Substitutions in an antibody Fv modelled against an XRE family regulator

The target was an XRE family transcriptional regulator from Lactobacillaceae: MFIHMETNNKAETIKSWLANHRDLETQGSLAKHFGRSTTFVNLSLNKRMTTKGAESLVTEIYEYLHEKYGI

The starting Fv had these heavy (HC) and light (LC) chains, each numbered sequentially: VH: EVQLVQSGAEVKKPGESLKISCKGSGYTFTSYWIGWVRQMPGKGLEWMGVIDTSDSEIRYSPSFQGQVTISADKSISTAYLQWSSLKASDTAMYYCARALIYDTDDSYSYKMRVWGKGTTVTVSS VL: QSVLTQPPSASGTPGQRVTISCSGSSSISFGSGVYWYQQLPGTAPKLFIYRNKIRPSGVPDRFSGSKSGTSASLAISGLRSEDEADYYCAAGDSSSDVQVFGTGTKVTVL

All structures and effects on binding came from computed models of the complex and were not measured.

1. The first candidate carried HC Asp103Glu in CDR-H3, where the aspartate made a salt bridge and a backbone hydrogen bond with target Arg36. Predicted affinity was essentially unchanged, and the starting design remained the current lead. The glutamate rested against target Gly53 instead, and LC Ile54 lost its contact with target His33. The contacts did not explain why these losses cost so little.

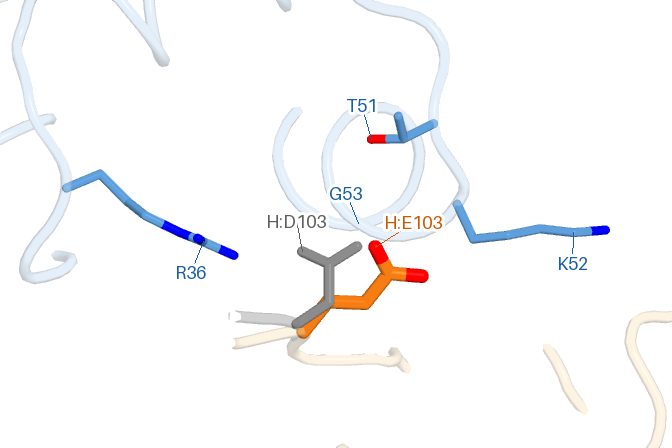
HC Asp103Glu near target Arg36 and Gly53, with the old side chain in gray, the new one in orange and target residues in blue. Here and below, any dashes link polar atoms that lie close in one sampled model; the discussion ignores those that don't recur across predictions.

2. HC Asp103Glu was next combined with HC Ser31Glu in CDR-H1 and LC Ile54Leu in CDR-L2. The serine had hydrogen-bonded to target Lys10, and the isoleucine had lain against target His33. The combination was predicted to boost binding and became the current lead. HC Glu31 formed a salt bridge with target Lys10, and LC Leu54 kept the histidine contact. HC Glu103 made backbone hydrogen bonds with target Arg36 and Gly53, while HC Tyr102 gained one to the backbone of target Phe34. The new charge pair plausibly helped, but no single substitution could be credited.

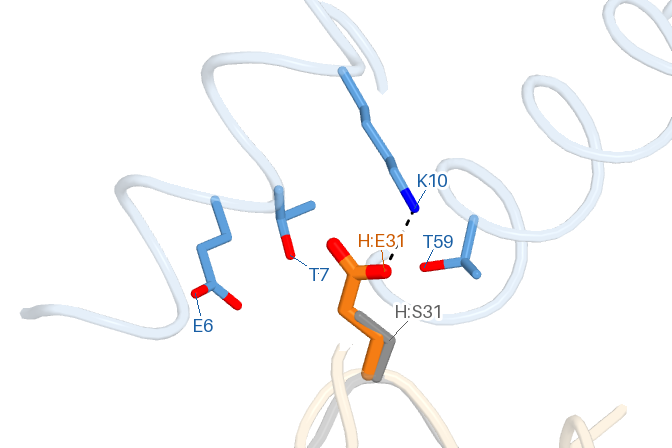
HC Ser31Glu with target Glu6, Thr7, Lys10 and Thr59.

3. HC Lys111Asn replaced a CDR-H3 lysine that formed salt bridges with target Glu60 and Glu63. The candidate ranked worse than the current lead. The asparagine only grazed target Glu60, suggesting that this acidic helix surface needed the charge and reach of lysine.

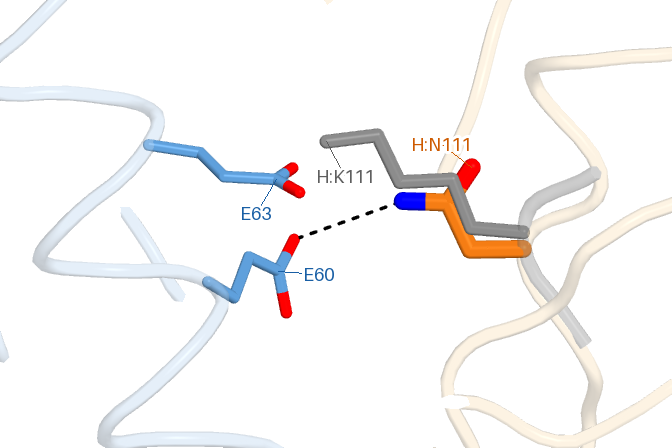
HC Lys111Asn with target Glu60 and Glu63.

4. LC Leu54Val shortened the CDR-L2 side chain that rested on target His33. Predicted affinity decreased. Valine made only marginal contact with the histidine, probably because it was too short to cover the ring as leucine and isoleucine could.

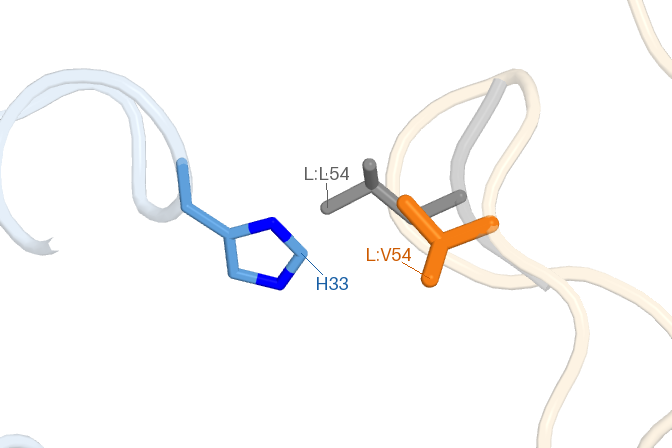
LC Leu54Val beside target His33.

5. This candidate combined HC Tyr32Asn, HC Asp52Thr and HC Glu103Met, one in each heavy-chain CDR. The tyrosine had contacted target Thr59 and hydrogen-bonded to Glu63, the aspartate had paired with target Lys52, and the glutamate had bonded to target Arg36 and Gly53. By the model, the candidate was far less likely to bind. It could not be placed reliably on the target. Losing an aromatic ring and two negative charges may have loosened several anchors at once, but their effects could not be separated.

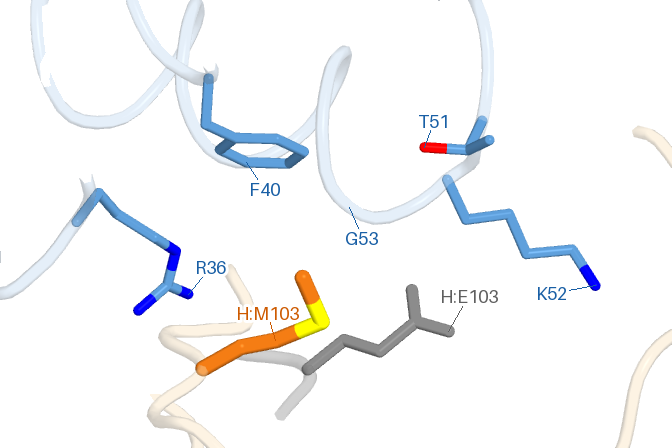
HC Glu103Met with target Arg36, Lys52 and Gly53.

6. HC Tyr32Phe removed only the hydroxyl from the CDR-H1 tyrosine that lay on target Thr59 and bonded to Glu63. The substitution was predicted to diminish binding. The ring still met both target residues, but the hydrogen bond was gone, as was that between HC Tyr102 and target Phe34. The hydroxyl therefore appeared useful as a donor to the target carboxylate.

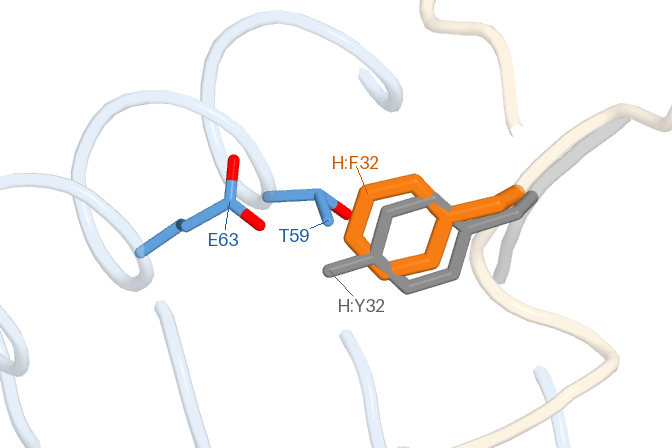
HC Tyr32Phe with target Thr59 and Glu63.

7. In CDR-H3, HC Tyr102Leu replaced a residue that leaned on target Arg36 and hydrogen-bonded to the backbone of target Phe34 and Gly35. This candidate ranked worse. Leucine merely brushed target Glu60, while LC Arg51 bonded to the target Phe34 backbone and came close to the like-charged target Arg36. HC Lys111 lost its salt bridge to target Glu60, and HC Glu31 and HC Glu57 lost packing against target Lys10 and Lys52, respectively. Tyrosine probably held the target loop in a way that a smaller, nonpolar side chain could not.

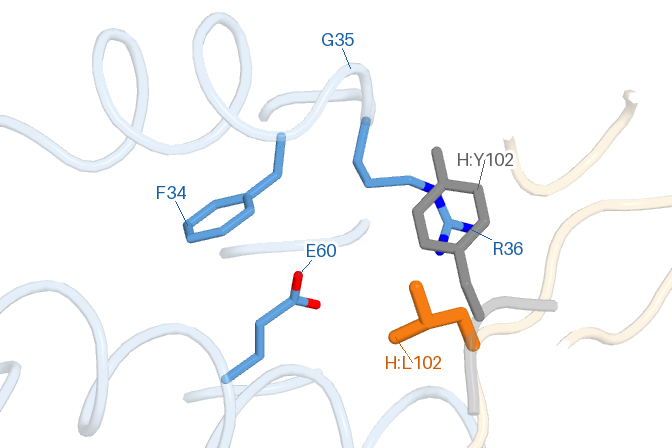
HC Tyr102Leu with target Phe34, Gly35, Arg36 and Glu60.

8. HC Ser54Arg changed a CDR-H2 serine that had no consistent contact with the target. Predicted affinity increased, and the candidate became the current lead. The arginine just reached target Glu55. Attraction between the opposite charges was a possible cause, although so light a contact explained the gain only in part.

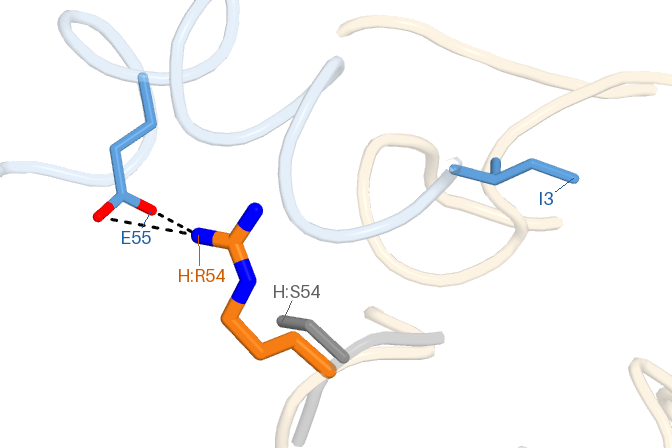
HC Ser54Arg with target Ile3 and Glu55.

9. HC Arg54Glu reversed the charge beside target Glu55, and was joined by LC Gly31Ser and LC Ser32Asp at CDR-L1 positions without lasting target contacts. Predicted affinity decreased sharply. No dependable binding arrangement emerged. Repulsion from target Glu55 would fit the preference for arginine over serine, but the LC substitutions may also have contributed.

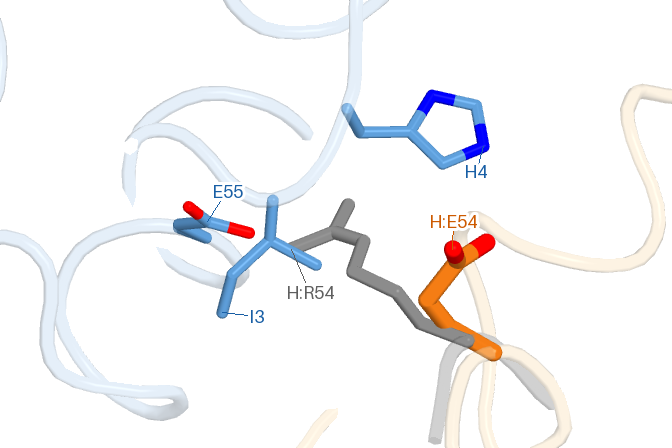
HC Arg54Glu with target Ile3, His4 and Glu55.

10. HC Tyr32Trp, HC Asp52Leu and HC Leu100Ala were made together. The tyrosine had engaged target Thr59 and Glu63, the aspartate had paired with target Lys52, and the CDR-H3 leucine had sat against target Ser56, Thr59 and Glu60. The candidate ranked far worse than the current lead. Its position on the target was uncertain. A bulkier ring, a lost salt bridge and reduced packing were all possible causes.

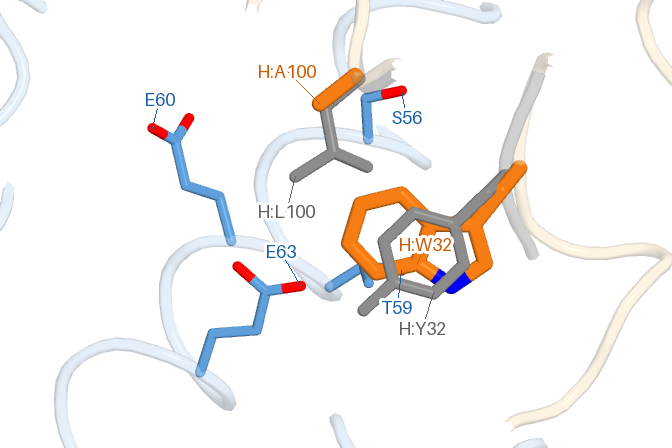
HC Tyr32Trp and HC Leu100Ala, overlaid on the current lead's pose, with target Ser56, Thr59, Glu60 and Glu63.

11. HC Lys111Asn was tried again, now in the lead carrying HC Arg54, where the lysine paired with target Glu60. It was predicted to diminish binding greatly. Asparagine again scarcely reached that glutamate, and HC Tyr102 lost its hydrogen bond to target Phe34. This supported a need for the salt bridge, although the contacts did not clearly account for the larger penalty.

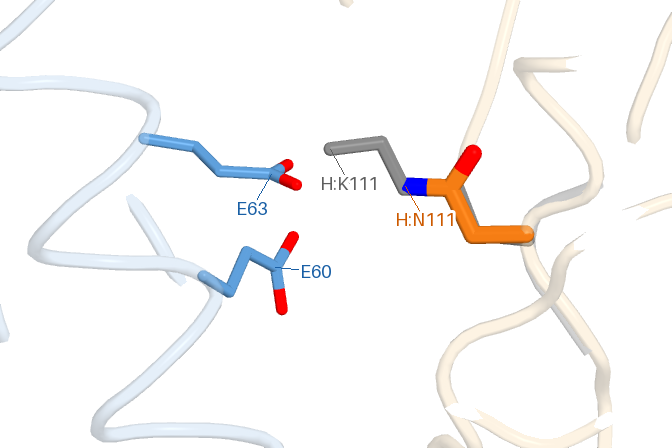
HC Lys111Asn beside target Glu60 and Glu63.

12. LC Tyr50His altered a framework residue that lightly contacted target His33, Phe34 and Glu60. The candidate ranked about level with the current lead and was not carried forward. Histidine kept only a faint contact with target Glu60, suggesting that the tyrosine's other contacts contributed little.

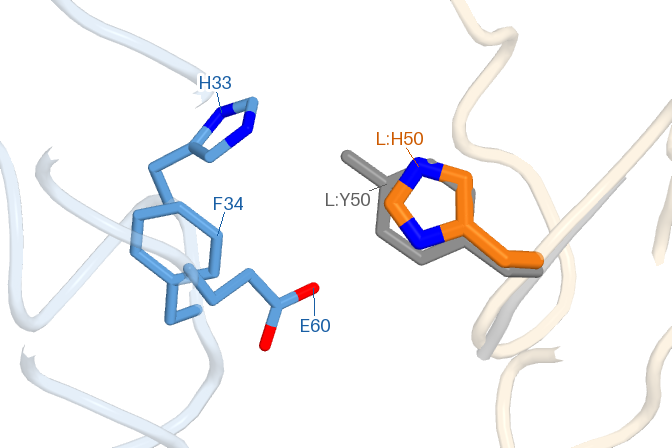
LC Tyr50His with target His33, Phe34 and Glu60.

13. HC Trp33Asn replaced the CDR-H1 tryptophan that lay against target Lys52. The model made this candidate much less likely to bind. It yielded no trustworthy pose from which to read new contacts. The broad indole ring had probably supported the lysine's aliphatic chain among its acidic CDR-H2 partners, a role for which asparagine was too small and polar.

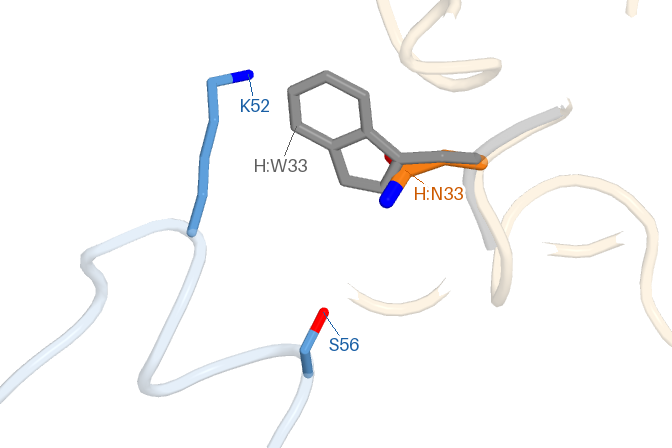
HC Trp33Asn, overlaid on the current lead's pose, with target Lys52 and Ser56.

14. HC Leu100Phe enlarged the CDR-H3 side chain seated against target Ser56, Thr59 and Glu60. A large decrease in predicted affinity followed. The complex could not be modelled with confidence, perhaps because the rigid ring did not fit the space that leucine filled against the helix.

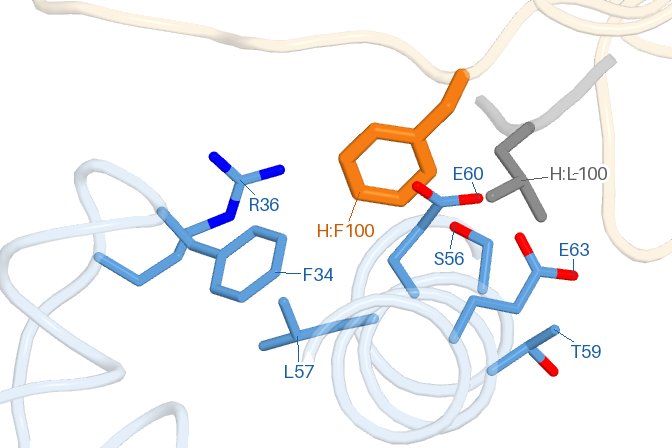
HC Leu100Phe with target residues including Ser56, Leu57, Thr59 and Glu60.

15. HC Tyr32Lys was combined with LC Tyr50Arg and LC Leu54Gly. The HC tyrosine had engaged target Thr59 and Glu63, the LC tyrosine had skimmed target His33, Phe34 and Glu60, and the leucine had covered target His33. The candidate ranked far worse. No reliable complex was obtained. Any attraction between the added positive charges and the target glutamates apparently failed to offset lost packing and hydrogen bonding, although no substitution was isolated.

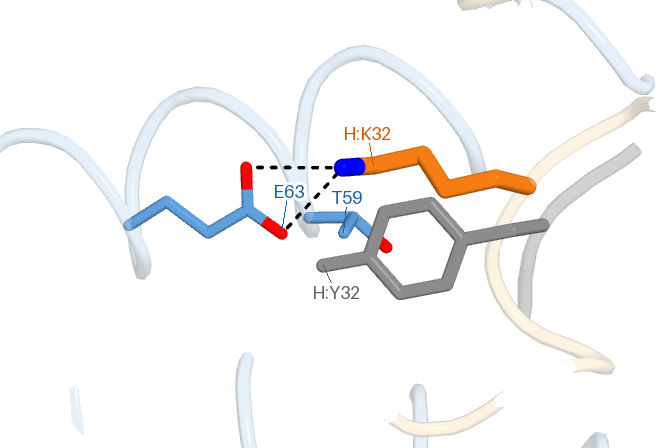
HC Tyr32Lys with target Thr59 and Glu63.

The best design overall was candidate 8, carrying HC Ser31Glu, HC Ser54Arg, HC Asp103Glu and LC Ile54Leu. It ranked far better than the starting design, and its interface was predicted with moderate confidence.

Its sequence was: VH: EVQLVQSGAEVKKPGESLKISCKGSGYTFTEYWIGWVRQMPGKGLEWMGVIDTRDSEIRYSPSFQGQVTISADKSISTAYLQWSSLKASDTAMYYCARALIYETDDSYSYKMRVWGKGTTVTVSS VL: QSVLTQPPSASGTPGQRVTISCSGSSSISFGSGVYWYQQLPGTAPKLFIYRNKLRPSGVPDRFSGSKSGTSASLAISGLRSEDEADYYCAAGDSSSDVQVFGTGTKVTVL

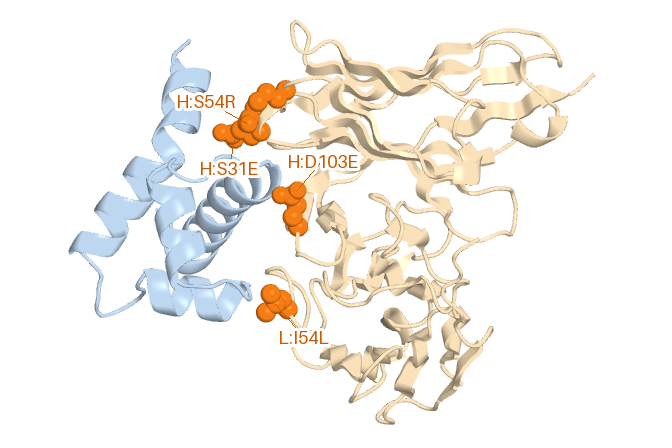
The final complex, with the target in pale blue, the Fv in pale orange and the side chains that differ from the start as orange spheres.

The predictions favored a binder that matched the target's charges patch by patch. Target Glu60, Glu63 and Glu67 were met by HC Lys111, HC Arg98, HC Arg113 and LC Arg51, of which only the lysine was varied, and arginine was preferred at HC position 54 near target Glu55. Acidic residues faced the target's lysines: HC Glu31 at Lys10, and HC Asp52, HC Asp55 and HC Glu57 around Lys52.

Among these charges, the predictions favored tryptophan at HC 33, hydrogen-bonding tyrosines at HC 32 and HC 102, and leucines at HC 100 and LC 54. HC 103 accepted either acidic residue, and LC 50 accepted histidine. The substitutions to avoid, by the model, were those that neutralized HC Lys111, removed the ring or hydroxyl from the key HC aromatics, shortened LC Leu54 or put a bulky ring at HC 100.